# Designing a minibinder against a YceI family protein

Our target is a YceI family protein from Burkholderiales.

Target sequence: MSRSALSLALAATVAATAANAQTVVRDGSEIAFTTRQMGVPVDGRFTQWQAQMRFDPKNPATGSVSFTIDTGSASFGASETDAEVKKPEWFYVVKFPRASFTSTGIQATGPGRYAVAGQLTIKGKAQPLTVPVQLAGDTASGSFAIKRLAFDIGSGDWADTSMVADEVQVRFKLKLAGLPK

Starting binder: MREEERRRLIRQFREDSRKFDEFIRYLRRALERARKNDGERSRRKLRRYRRLLRLARLMARVFRRRYRRKLRRLR

In silico complex, binder last:
């Protein structure tokens, strides 16, 4: 019985009740990121992830968001890179097959704008994070930066930030069904 | 259109390739300087620059393959 599989499954099931839950429509949705490699922006995305969310624009504080991302689904459109990022120096997919974000609070910050506070866990390391979100129609989108070395992503020789920048820009677009009028 | 997007991609590739080439050239010069000097500190720098140069060349190779795939999709 694998401790890592049990732990990740338990963390992934923490979600809001389904009565007001939204469904993420996969077509039109994306979780992507940009790294800088020797100053050159290089894009990647995750192709497998799950989300549970409850959100009422009129009562944002009552909402919740939970994401689980399959770290082995990272794709740069190049098989060598896709294989490299699964290694222990990077995501270490064998030991840490999933990354997660679990919200701790949602606040309105303006018309159609929200701040989602939560914990981002990658490679077993949890960091607090507040994500700015723009809701326009049925689409929630935004971007935020992380410091990859805080999650031990890219260790050893790869920790040289002149080779791969510490900052990684994450972008998301989530097409939602079930938003209240 | 596809032709405009193709031209933009080629321009971007040239700009990004220049950045890779500049950084690799910097590493080669750093390696050459480390070879001219004696001592333990110079030997550690030599080992480090050799590793970094190998990795930088790998990253550039992967980048060029990704560019070629993007270009193929626009044909």
């Amino acid at each position: 019985m694998s401790r890592s599989a049990l732990s990740l499954a338990l963390a992934a099931t923490v979600a809001a009740t389904a009565a007001n839950a939204q469904t993420v429509v996969r077509d039109g949705s994306e979780i992507a990121f940009t790294t800088r490699q020797m100053g050159v922006p290089v894009d990647g995305r995750f192709t497998q992830w799950q989300a549970q969310m409850r959100f009422d624009p009129k009562n944002p504080a009552t909402g919740s968001v939970s994401f689980t991302i399959d770290t082995g689904s990272a794709s740069f459109g190049a098989s060598e890179t896709d294989a490299e990022v699964k290694k222990p120096e990077w995501f270490y997919v064998v030991k840490f097959p999933r990354a997660s974000f679990t919200s701790t609070g949602i606040q309105a910050t303006g018309p159609g704008r929200y701040a989602v506070a939560g914990q981002l866990t990658i490679k077993g390391k949890a960091q607090p994070l507040t994500v700015p979100v723009q809701l326009a129609g049925d689409t929630a989108s935004g971007s935020f930066a992380i410091k990859r070395l805080a999650f031990d992503i890219g260790s050893g020789d790869w920790a040289d930030t002149s080779m791969v920048a510490d900052e990684v820009q994450v972008r998301f677009k989530l097409k939602l069904a079930g938003l209240p009028k | 259109m596809r032709e405009e997007e193709r031209r933009r991609l080629i321009r971007q590739f040239r700009e990004d390739s220049r950045k890779f080439d500049e950084f690799i050239r910097y590493l080669r010069r750093a390696l050459e300087r480390a070879r001219k000097n004696d001592g333990e500190r110079s030997r550690r720098k030599l080992r480090r620059y050799r590793r970094l140069l190998r990795l930088a060349r790998l990253m550039a190779r992967v980048f060029r393959r990704r560019y070629r795939r993007k270009l193929r999709r626009l044909r």

Every structure and every change in binding we discuss is computed, not measured.

## 1. Leucine 52, methionine 59 and arginine 66 to phenylalanine

Our template, the best design so far, is initially the starting binder. On its second helix, Leu52 touches the target's Met163, Met59 lies against the target's Gln37, Met38, Trp158 and Met163, and Arg66 hydrogen-bonds to the target backbone at Asp43 and Phe76.

When all three become phenylalanine, predicted binding holds steady, so we keep the template.

The binder shifts: Phe52 adds the target's Asp157 and Trp158, Phe59 moves toward the target's Val42, Phe76 and Thr81, and Phe66 loses the hydrogen bonds. Gains and losses may cancel.

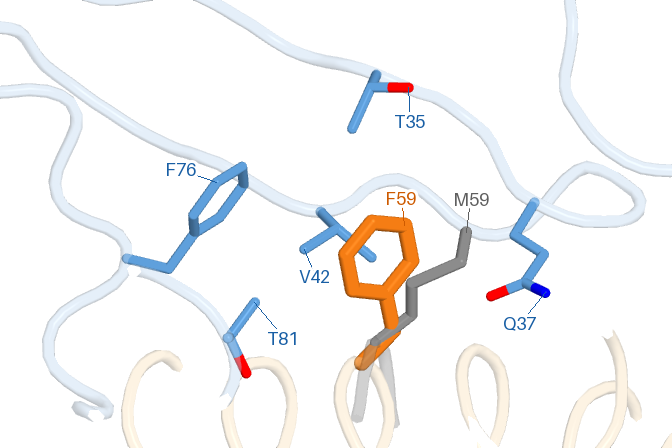
Methionine 59 to phenylalanine near target Thr35, Gln37, Val42, Phe76 and Thr81, with the old binder overlaid on the new pose (old side chain gray, new orange, target blue). Throughout, dashed lines are the polar contacts of just the one model drawn; the description keeps to bonds found in a majority of the models.

## 2. Arginine 65 to lysine

The binder's Arg65 forms a salt bridge with the target's Glu80.

We expect no effect on affinity from lysine here, and the template stays.

Lys65 finds no lasting partner, which suggests that this bridge contributes little.

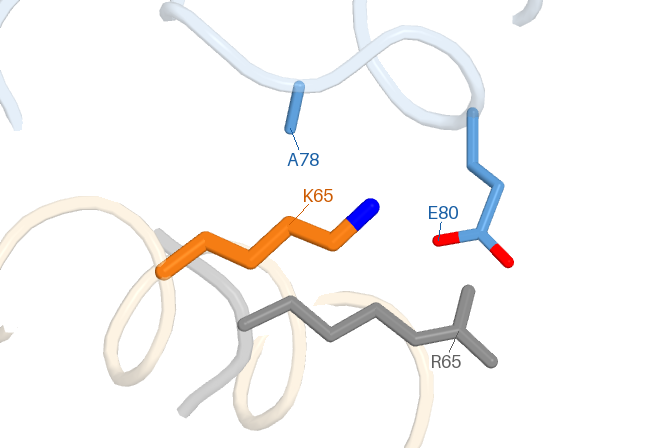
Arginine 65 to lysine, with target Ala78 and Glu80.

## 3. Leucine 52 to arginine

We return to the binder's Leu52, which rests on the target's Met163.

Arginine is expected to improve binding, and this candidate becomes the template.

Arg52 still touches Met163, and in the same target loop adds packing against Trp158, a salt bridge with Asp160 and a hydrogen bond to the Asp157 backbone. Its long stem probably stands in for leucine while its charged tip complements the acidic loop.

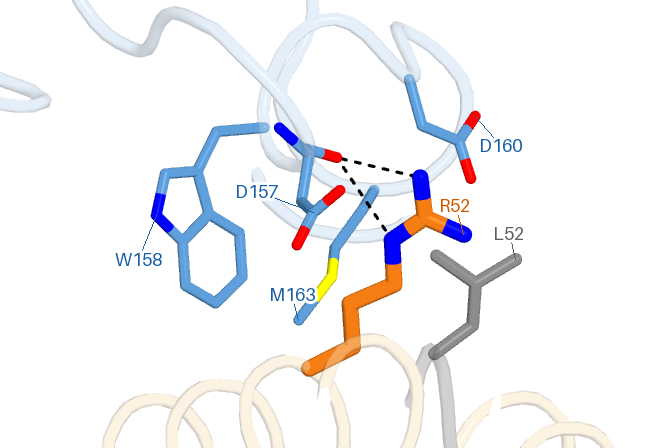
Leucine 52 to arginine, with target Asp157, Trp158, Asp160 and Met163.

## 4. Methionine 59 to phenylalanine, arginine 65 to lysine, arginine 66 to serine

In the template, Met59 touches the target's Gln37 and Met38, while the two arginines hold the target's Glu80 and its backbone at Asp43 and Phe76.

With this variant, modelled affinity matches the template, and none of the mutations goes forward.

On the target, the new ring meets Gln37, Val42 and Thr81, the lysine reaches the Gly77 backbone, and the serine holds on to nothing. We cannot separate their effects.

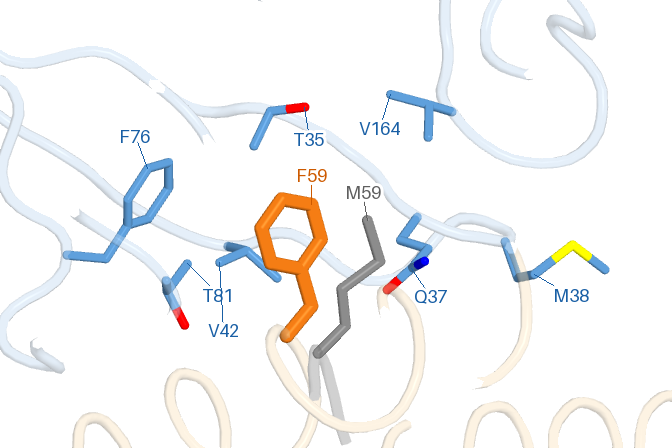
Methionine 59 to phenylalanine, with target residues including Gln37, Met38, Val42 and Thr81.

## 5. Aspartate 16 to asparagine

Over on the binder's first helix, Asp16 sits against Val40 in a target strand.

When asparagine is introduced, predicted binding improves greatly, and we carry it forward.

Asn16 touches the same valine, and the binder's Leu58 picks up the target's Thr81, which hardly explains so large a gain. Perhaps a neutral amide is easier to bury against a hydrophobic residue than a charged carboxylate.

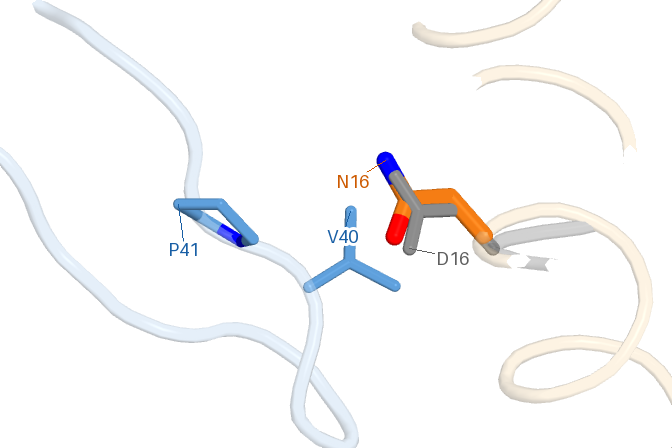
Aspartate 16 to asparagine, with target Val40 and Pro41.

## 6. Arginine 66 to lysine

The binder's Arg66 donates hydrogen bonds to the target backbone at Asp43 and Phe76.

The computed effect of lysine on affinity is negligible, so arginine stays.

Lys66 keeps only the bond to the target's Phe76, so the other appears dispensable.

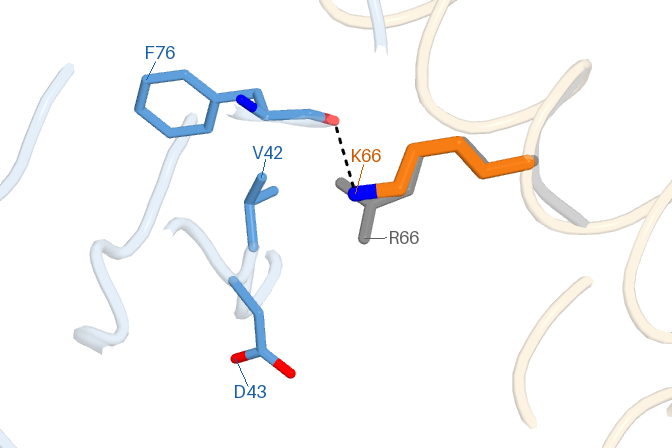
Arginine 66 to lysine, with target Val42, Asp43 and Phe76.

## 7. Methionine 59 to valine

Now we change the binder's Met59 alone, where it lies against the target's Gln37 and Met38.

Valine is expected to weaken binding sharply, and we keep methionine.

Val59 touches both residues and the target's Trp158, but the binder's Arg48, Arg51 and Arg52 each lose a contact with the target's Asp157 or Trp158. A short, branched side chain may seat the helix differently, disturbing its hold on that loop.

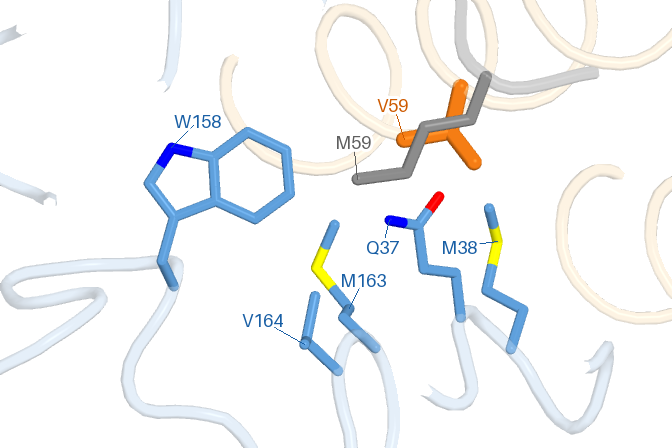
Methionine 59 to valine, with target Gln37, Met38, Trp158, Met163 and Val164.

## 8. Leucine 55 to isoleucine

The binder's Leu55 nestles among the target's Glu84, Trp158 and Met163.

With isoleucine there, predicted affinity falls below the template's, and we set this candidate aside.

Ile55 has the same neighbours, although the binder's Arg51 loses a salt bridge to the target's Glu89. Branching next to the backbone may fit less well here, and it is generally less favorable in a helix.

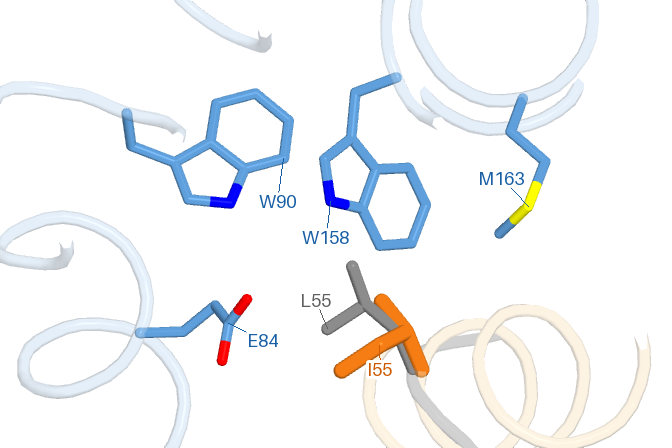
Leucine 55 to isoleucine, with target Glu84, Trp90, Trp158 and Met163.

## 9. Arginine 48 to glutamate

The binder's Arg48 leans on the target's Asp157 and pairs with its charge.

When glutamate goes into the template, modelled binding declines steeply, so we retain arginine.

Glu48 has no stable contact, and the binder's Arg51 and Arg52 lose interactions too. The likely cause is repulsion from the target's Asp157 and Asp160.

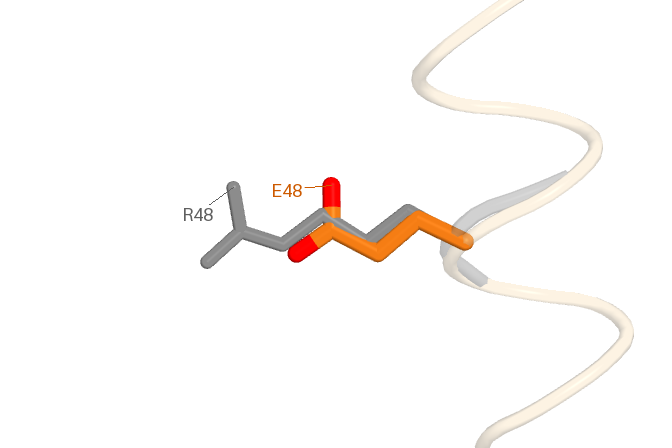
Arginine 48 to glutamate, with the old binder overlaid on the new pose and no target residue near enough to draw.

## 10. Phenylalanine 20 to glutamine

The binder's Phe20 covers the target's Met38 and Val40.

The predicted effect of glutamine on affinity is strongly detrimental, and the template stands.

Gln20 reaches both residues, but a polar amide is presumably a poor substitute for an aromatic ring on this greasy patch. The binder's second helix also loses contacts with the target's Glu80 and Glu84.

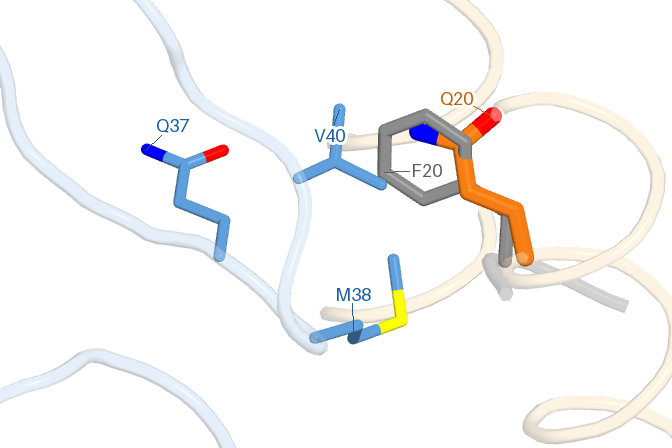
Phenylalanine 20 to glutamine, with target Gln37, Met38 and Val40.

## 11. Arginine 66 to isoleucine

Back at the binder's Arg66, we still have hydrogen bonds to the target backbone at Asp43 and Phe76.

Isoleucine is expected to leave binding as it is, and we do not adopt it.

Ile66 only grazes the target's Phe76 and Gly77. Its side chain cannot hydrogen-bond, so apparently neither bond matters much.

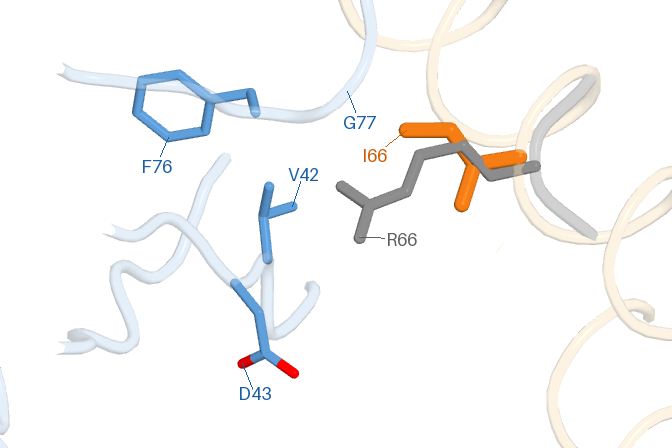
Arginine 66 to isoleucine, with target Val42, Asp43, Phe76 and Gly77.

## 12. Arginine 48 to tyrosine

Next, an uncharged aromatic replaces the binder's Arg48, the partner of the target's Asp157.

This variant's computed affinity is far below the template's, so arginine remains.

Tyr48 hydrogen-bonds to the target's Asp160, but the binder's Arg51 and Arg52 both come away from the target's Trp158. Taken with the glutamate result, this suggests that the position needs positive charge, and that merely avoiding an acid is not enough.

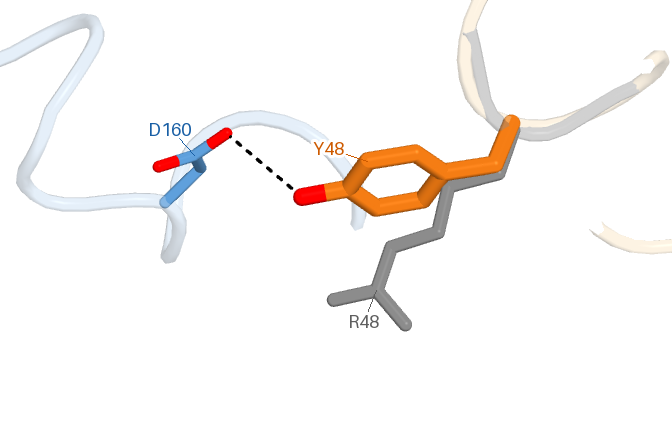
Arginine 48 to tyrosine near target Asp160, with the old binder overlaid on the new pose.

## 13. Phenylalanine 23 to tyrosine, leucine 55 to tyrosine, leucine 58 to methionine

The binder's Phe23 touches the target's Met38, Ser162 and Met163. Its Leu55 meets the target's Glu84, Trp158 and Met163, and its Leu58 the target's Glu80 and Thr81.

When these mutations enter together, predicted binding improves, and all three join the template.

Each position keeps its partners. Tyr23 adds a hydrogen bond to the target's Ser162, Tyr55 hydrogen-bonds to the target's Gln37 and reaches its Trp90, and Met58 extends to the target's Glu84. Adding polar bonds while preserving packing plausibly helps, but we cannot credit any single mutation.

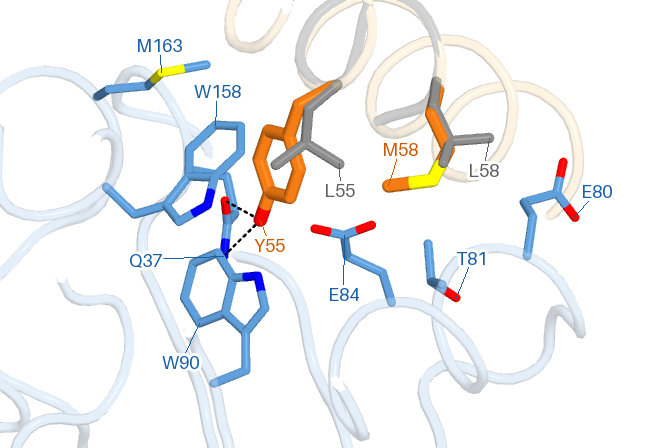
Leucine 55 to tyrosine and leucine 58 to methionine, with target Gln37, Glu80, Thr81, Glu84, Trp90, Trp158 and Met163.

## 14. Arginine 65 to glutamine

The binder's Arg65 still pairs with the target's Glu80.

No effect on affinity is expected from glutamine, and the template is unchanged.

Gln65 merely brushes the target's Ala78. As with lysine, losing the bridge seems to cost little.

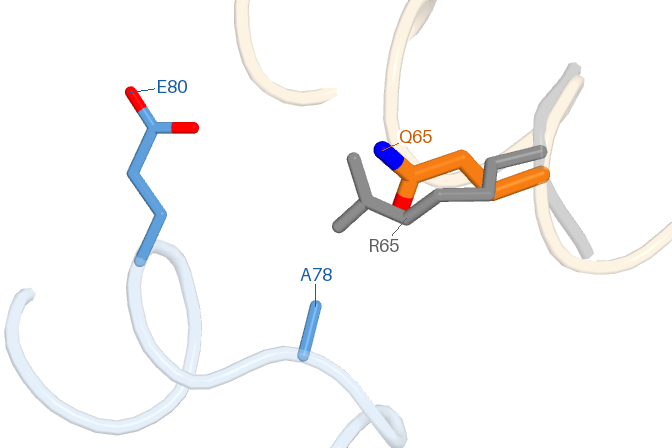
Arginine 65 to glutamine, with target Ala78 and Glu80.

## 15. Arginine 51 to lysine

The binder's Arg51 forms salt bridges with the target's Glu89 and Asp157 and lies against its Trp158.

Lysine is expected to leave binding unchanged, so we stay with arginine.

Lys51 preserves all those contacts, suggesting that either long, positive side chain serves.

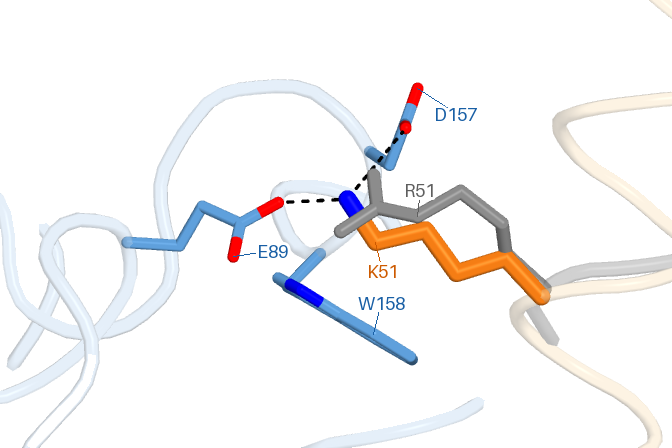
Arginine 51 to lysine, with target Glu89, Asp157 and Trp158.

## What this target wants from a binder

Our best design is candidate 13, which carries the new residues Asn16, Tyr23, Arg52, Tyr55 and Met58. It is predicted to bind far better than the starting binder, and its interface is modelled with confidence.

Final binder: MREEERRRLIRQFRENSRKFDEYIRYLRRALERARKNDGERSRRKLRRYRRRLRYARMMARVFRRRYRRKLRRLR

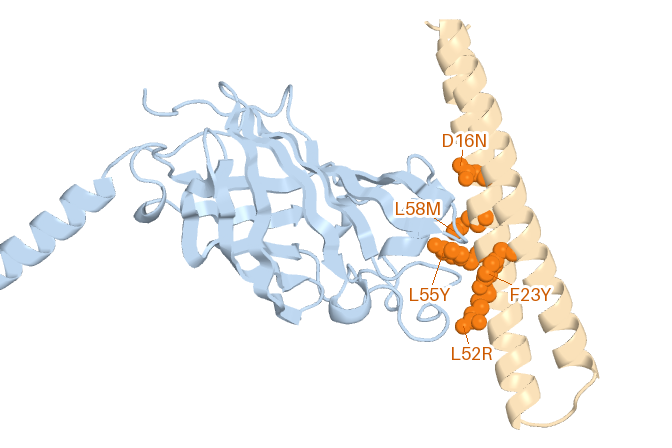
The final complex, with the target pale blue, the binder pale orange and the mutated side chains as orange spheres.

So what do we take away? The predictions favor positive charge at binder positions 48, 51 and 52, facing the target's acidic loop around Asp157 and Asp160. Arginine is the best residue tried at 48 and 52, while lysine does equally well at 51.

Against the target's Met38 and Val40, they favor hydrophobic cover, with phenylalanine at binder position 20, methionine at 59 and neutral asparagine at 16. They also favor, as a set, tyrosines at 23 and 55 that both pack and hydrogen-bond, together with methionine at 58. Binder positions 65 and 66 tolerate every replacement tried and seem to carry little of the load.

Finally, the predictions tell us to avoid aspartate at binder position 16, glutamate or tyrosine at 48, polar glutamine at 20, and the beta-branched residues isoleucine at 55 and valine at 59.